Q: What are the two sequences?

A: The target is adenosylcobinamide kinase from Bacillota: MCVTLVVGGARSGKSSFAENKAKEYGKNIAYIATSVVTDKSMADRVKKHREQRPNEWKTIETYKNFNTLIDNNDFLSSDTIMIDCITTLICNFMVDSKIDFDNCLMKDVNKLEATIKHDILDLIHICKDLDKHLVIVSNEVGLGVVPAYYMGNFFRDISGRMNAFIAKESDNVYFTVSGIPMKLKSKGVNIHCSEDY

The starting design is a 78-residue minibinder: MTKKERSDKISEANHAKKMFDYLSLQVIIAGGDTEKRIELIREMAEFAKKMNPKYREKRLKQIKKPPDMYKLLMKFLN

Co-folded model of the target and the binder:
Amino acid sequence: MCVTLVVGGARSGKSSFAENKAKEYGKNIAYIATSVVTDKSMADRVKKHREQRPNEWKTIETYKNFNTLIDNNDFLSSDTIMIDCITTLICNFMVDSKIDFDNCLMKDVNKLEATIKHDILDLIHICKDLDKHLVIVSNEVGLGVVPAYYMGNFFRDISGRMNAFIAKESDNVYFTVSGIPMKLKSKGVNIHCSEDY
Amino acid sequence: MTKKERSDKISEANHAKKMFDYLSLQVIIAGGDTEKRIELIREMAEFAKKMNPKYREKRLKQIKKPPDMYKLLMKFLN
């Protein structure tokens, strides 16, 4: 079993590459969908995404409380877990936090970020304890246009720090660009060593 | 308007605010994917119609730059 992070921008090929890695790692795959279905428009998008995946994959719709997955039969019966995606998970936590990001205290944002980190660690630890491969998909959002308001800026910052944190906890890290995956970390060791960092 | 009806409208407005903000973050994720951005902004406009007018005005002022997002939101609000 291993933990693999796949990070890329929009249309970089990250989801297709991550799906192929999940199929390479195991036969019984559970997919954790982090988008929240809240109306018909969102349901249509989830349906289209589900139709692109192999039908035999089980789908678990959640973005939090991963410690409860030990009671989920679809999770327990799978040898490989793919979560797509961390940046949407962060969106959900931020929107549901009731923080007014225009007038917030940094301690409140830091507590939220710590909560997100804790939930992601729960998923990683449970997968390790149960000998499950874990494929984590996230977005690179730091290279894009600067967001128009504070919540967007906090989202970029939290996403960047969370991607770095997950990469540190991962055995393999891939960065997808132009449909090409670049391997940045293998077997827990950075392939490109920036010791001057 | 009854107390229940007033409470239901406030709850709907709060939900619309959450969805508008969620979709605005999804626009950041979409980046240069123009088709996805247009779809997301169309949905943002539908929730903007339902959220608190003072909050809608605040957000519209904040997003006047970049002007392409603002123009699409105003188009779909009409």

Q: What is the site like?

A: Target C91, V95, M151 and F155 offer a hydrophobic surface, bordered by loops carrying R11, D39, D102 and Y149. The binder's first helix lies across it. All structures and binding outcomes here are predictions, with no measurements behind them.

Q: Round one is K18W+S24I. Binder K18 rests on target V95, and S24 hydrogen-bonds to target Y149. What happens?

A: The pair comes out behind in the prediction. W18 adds a hydrogen bond to target D96, but I24 only lies against Y149. Losing that polar link may be the cost.

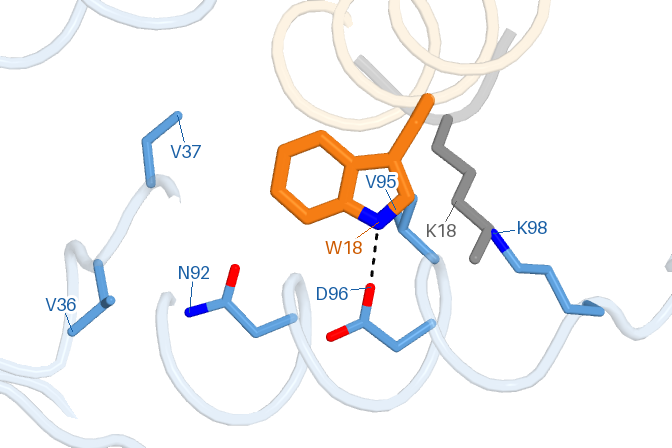
K18W near target V95 and D96, with the old side chain gray, the new one orange and target residues blue. Throughout, dashed lines are the polar contacts of just the one model drawn; a bond that most other predictions lack is treated as absent in the text.

Q: Next is D21Q+L25I+Q62F. Binder D21 touches target M151, L25 sits against target C91, M151 and F155, and Q62 meets target Y149.

A: This ranks worse. Q21 and I25 keep their partners, while F62 only grazes target A148 and Y149. Isoleucine's branching may fit less well, but no edit is isolated.

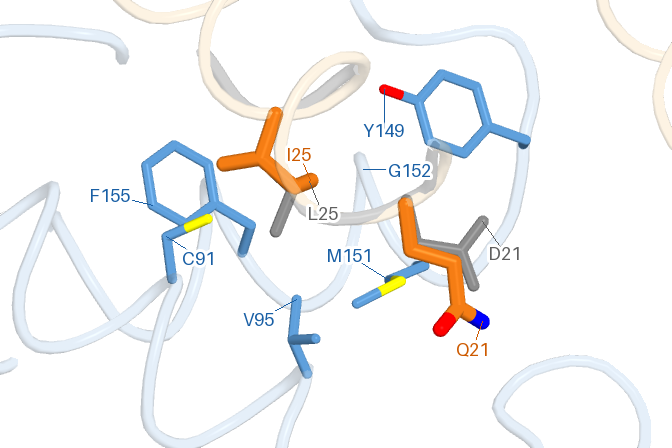
L25I and D21Q near target C91, M151 and F155.

Q: What about S24R+F47Y, with S24 bonded to target Y149 and F47 against target D39?

A: The modelled interface improves, making this the current lead. R24 lies along Y149 and has a backbone hydrogen bond with it, and binder I28 now reaches that ring too. Y47 hardly meets D39, so arginine's long side chain is the likelier contributor.

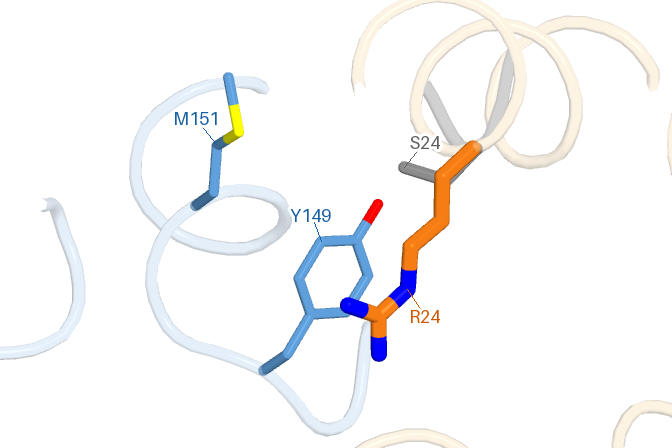
S24R beside target Y149 and M151.

Q: Then comes Y22F+R24V+Y47K. Binder Y22 covers target T88, C91 and N92, R24 holds target Y149, and Y47 skims target D39.

A: It is a poorer predicted binder. K47 forms a salt bridge with D39, but F22 leaves N92, V24 lacks the backbone bond, and binder Q26 loses its hydrogen bond to target T88. These losses seem to outweigh the new charge pair.

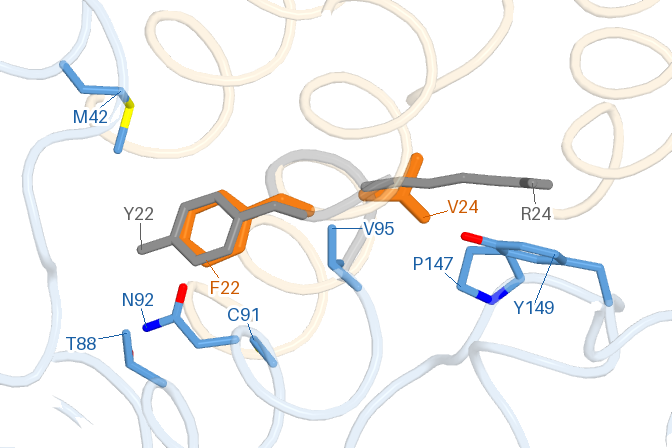
Y22F and R24V near target T88, C91, N92 and Y149.

Q: And D21N+M69E? D21 touches target M151, while M69 has no lasting partner.

A: The ranking is about level. N21 keeps M151 and E69 stays free, suggesting neither charge change matters much.

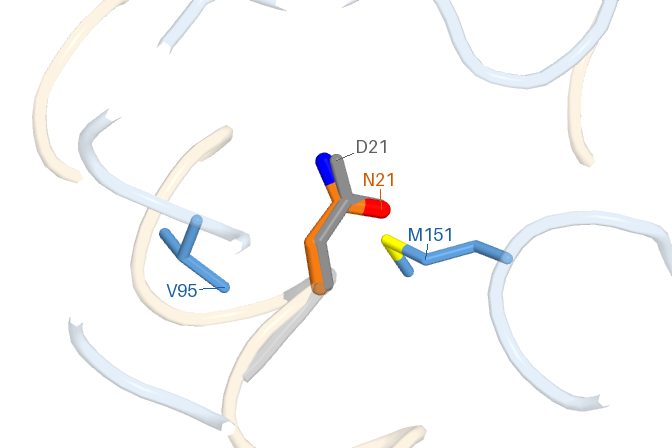
D21N near target V95 and M151.

Q: Y22A+R24I+K65L replaces the ring on target T88, C91 and N92, the arginine on target Y149, and a lysine brushing target A148.

A: This is expected to be a much weaker binder. A22 reaches only target V95, I24 loses the backbone bond, and L65 has no stable contact. Removing the large ring probably leaves a gap in the interface.

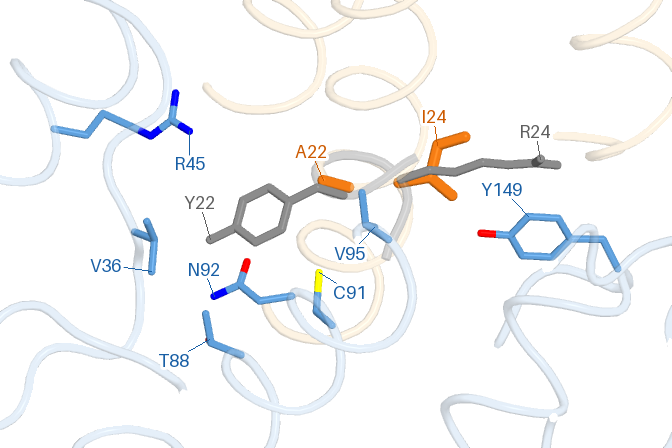
Y22A and R24I near target T88, C91, N92, V95 and Y149.

Q: How does M69E fare alone, at a position without a regular partner?

A: The prediction hardly moves. E69 also stays clear of the target, which probably explains the tolerance.

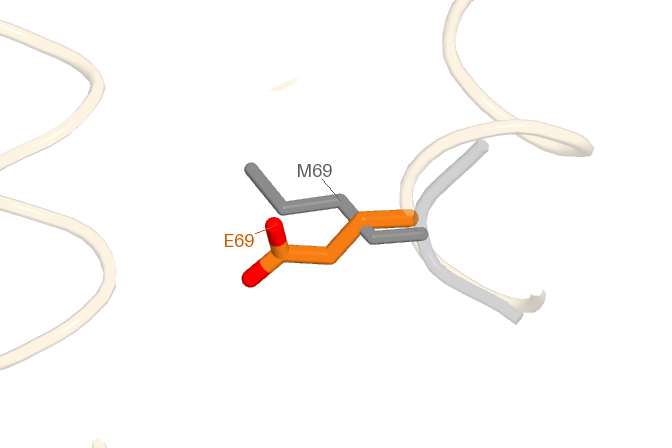
M69E, with no target residue close enough to draw.

Q: Now I29H+K58T+K65L. Binder I29 nestles against target T87, N139 and F155, K58 pairs with target D100 and D102, and K65 brushes target A148.

A: It falls far behind in the prediction, and the binder cannot be placed reliably. Polar histidine may not suit the spot beside F155, and threonine cannot form salt bridges, but neither explanation can be confirmed.

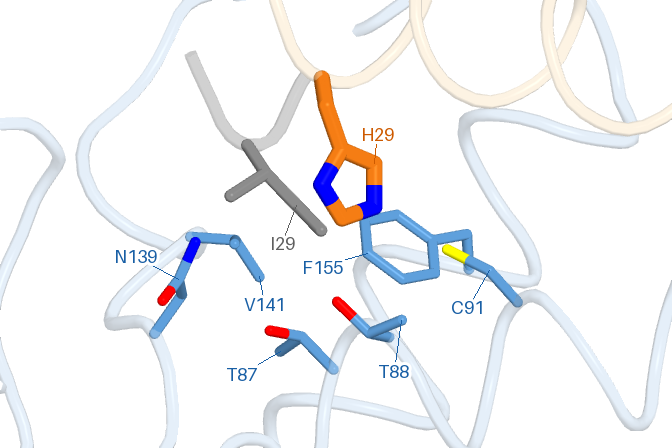
I29H among target T87, N139 and F155.

Q: What of E35L+K65E, where the old residues only graze target R11 and A148, respectively?

A: It ranks about the same. L35 loses its light contact and E65 still grazes A148, so both positions look peripheral.

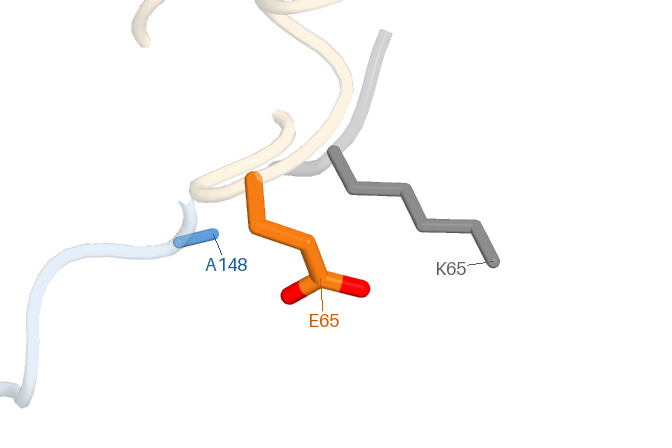
K65E beside target A148.

Q: And D21N alone, against target M151?

A: Predicted binding is essentially unchanged. N21 retains M151, as expected of a similarly shaped residue. Binder L25 gains target Y149, while binder K58 and Q62 lose polar links to target D102.

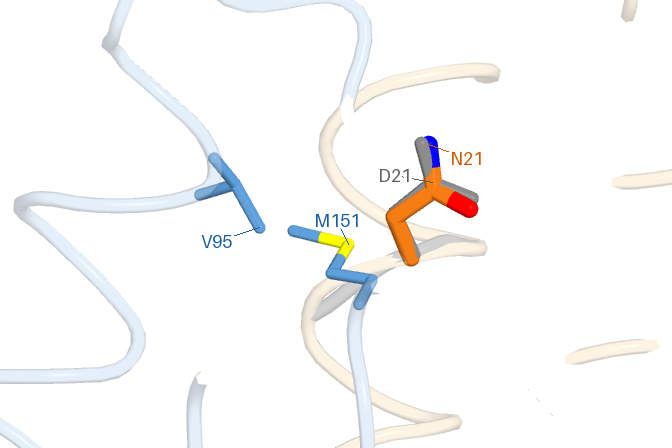
D21N with target V95 and M151.

Q: Next is K3A+D21N+P66D. Of the old residues, only D21 has a consistent partner, target M151.

A: This comes out ahead in the prediction and becomes the current lead. N21 keeps M151, while A3 and D66 stay off the target. Since D21N alone is neutral, the other edits presumably matter, but the contacts do not show how.

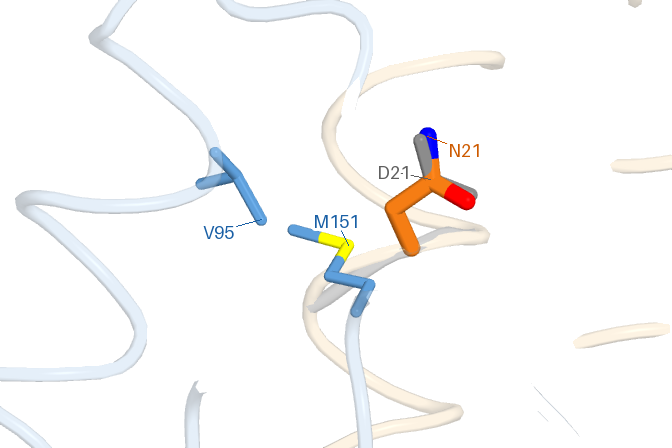
D21N next to target V95 and M151.

Q: Consider N21L+Y47L+Q62W. N21 touches target M151, Y47 skims target T38, and Q62 hydrogen-bonds to target D102 while meeting target Y149.

A: The modelled interface deteriorates sharply. L21 leaves M151 and just grazes target V95, while L47 and W62 find no stable partner. Both aromatic replacements at 62 occur in poorer designs, hinting that a slimmer polar residue fits this edge.

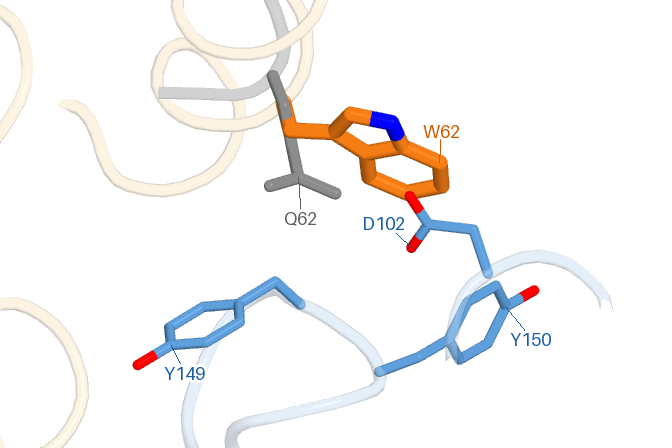
Q62W near target D102, Y149 and Y150.

Q: What about R24Q+A30G+D33S? R24 holds target Y149, A30 brushes target A10, and D33 forms a salt bridge with target R11.

A: It is expected to be a weaker binder. Q24 keeps both kinds of contact with Y149 and G30 still brushes A10, but S33 gives up the salt bridge. That loss is a plausible cause, and glycine may also loosen the helix.

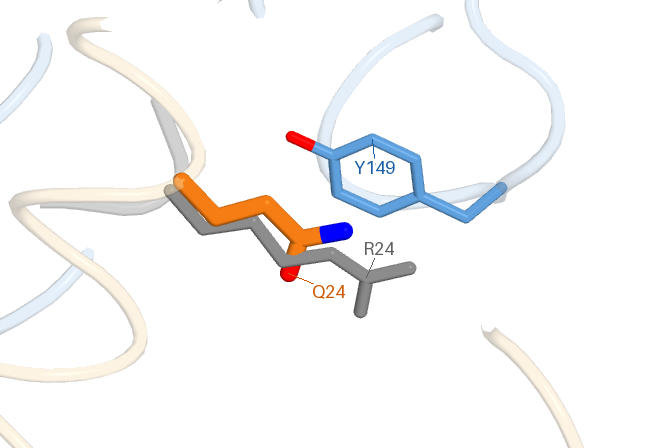
R24Q beside target Y149.

Q: Then Q26M+I28D+D33A. Q26 hydrogen-bonds to target T88, I28 fits among target V141, P147, Y149, G152 and F155, and D33 pairs with target R11.

A: This ranks far worse. M26 and A33 still touch the target, but without their polar bonds. D28 hydrogen-bonds to Y149 and abandons the other partners, probably because a carboxylate is ill suited to that hydrophobic patch.

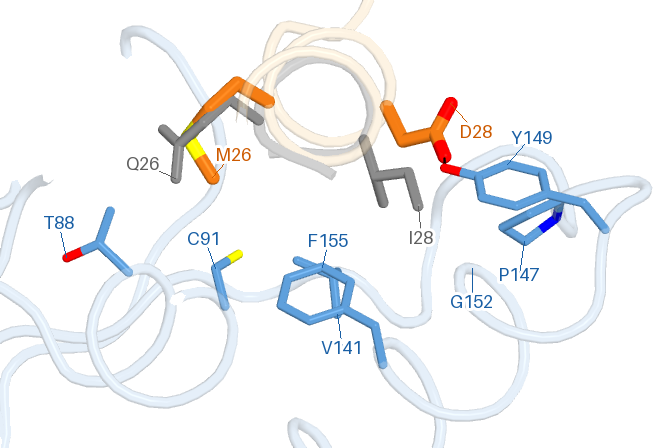
I28D and Q26M near target T88, V141, P147, Y149 and F155.

Q: How about E46I, where the glutamate has no lasting target contact?

A: It comes out roughly even in the prediction. I46 has no partner either, so the added hydrophobic surface seems to go unused.

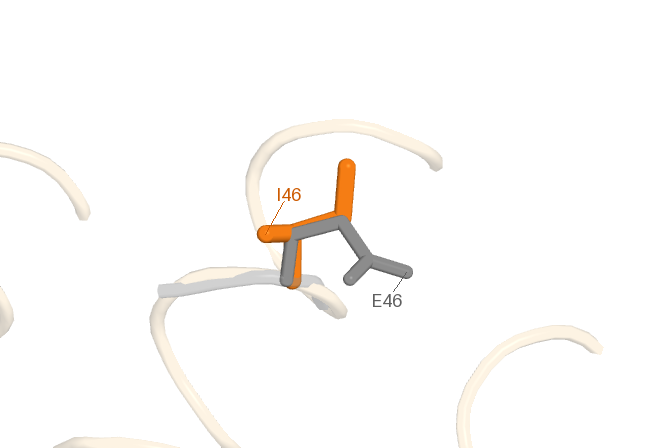
E46I, with no target residue within drawing range.

Q: And K18D+L25K+R42E? In the current lead, K18 pairs with target D96, L25 sits against target C91, Y149, M151 and F155, and R42 is free.

A: It is a far poorer predicted binder, with no trustworthy placement on the target. D18 could repel D96, and K25 would push a charge into hydrophobic surroundings. Either might be responsible.

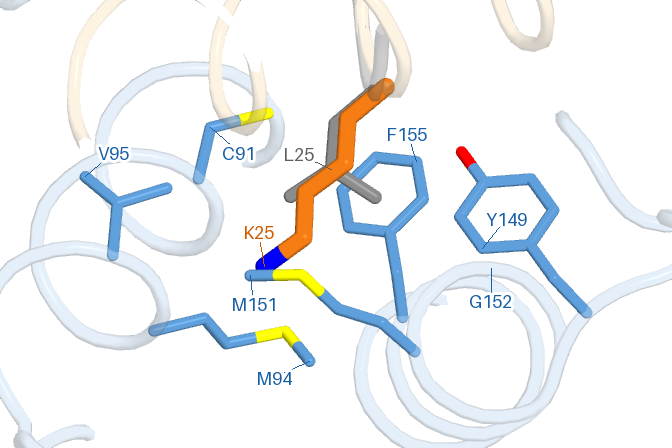
L25K, laid onto the earlier design's pose, near target C91, Y149, M151 and F155.

Q: What does T34E do, given that T34 has no regular partner?

A: The design ranks better and becomes the current lead. E34 makes no lasting contact itself, but binder H15 gains a hydrogen bond to target D39. The effect looks indirect, and the contacts leave its mechanism unclear.

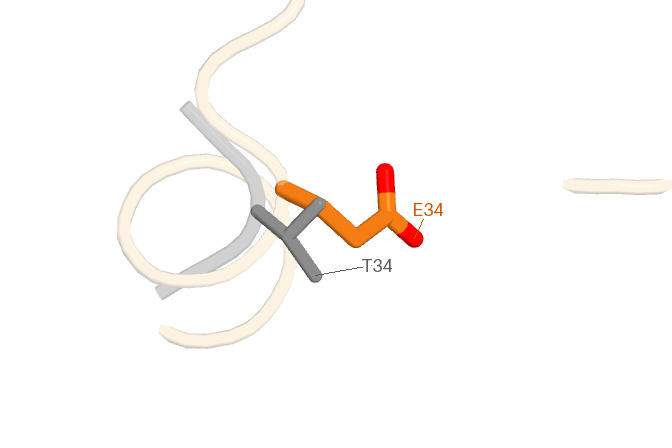
T34E, with no target residue near enough to show.

Q: Which design is best overall?

A: That one, carrying K3A+D21N+S24R+T34E+F47Y+P66D. It ranks far better than the start, and its predicted interface is confident. Its sequence is: MTAKERSDKISEANHAKKMFNYLRLQVIIAGGDEEKRIELIREMAEYAKKMNPKYREKRLKQIKKDPDMYKLLMKFLN

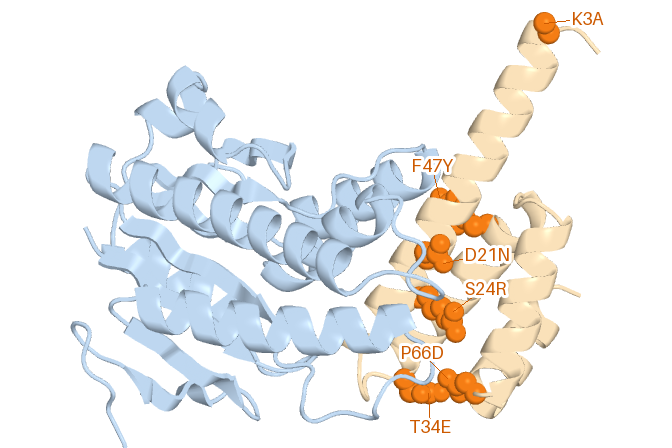
The final complex, with the target pale blue, the binder pale orange and side chains that differ from the start as orange spheres.

Q: What does this target want from a binder?

A: The predictions favor a helix with a hydrophobic face: binder L25 against target C91, M151 and F155, I28 against target P147 and F155, and I29 against target T87, N139 and F155. They also favor a large ring, binder Y22, over target T88, C91 and N92, and a long side chain, binder R24, along target Y149.

Around that core, they favor matched polar partners: binder H15 with target D39, K18 with target D96, Q26 with target T88, D33 with target R11, and R59 and Q62 with target D102. Binder positions 35, 46 and 69 tolerate the changes tried.

They argue against charged or polar residues at binder positions 25, 28 and 29, shrinking 22, branched hydrophobic residues at 24, aromatics at 62 and removing the acid at 33. These cautions all come from combined edits, so each position's share remains uncertain.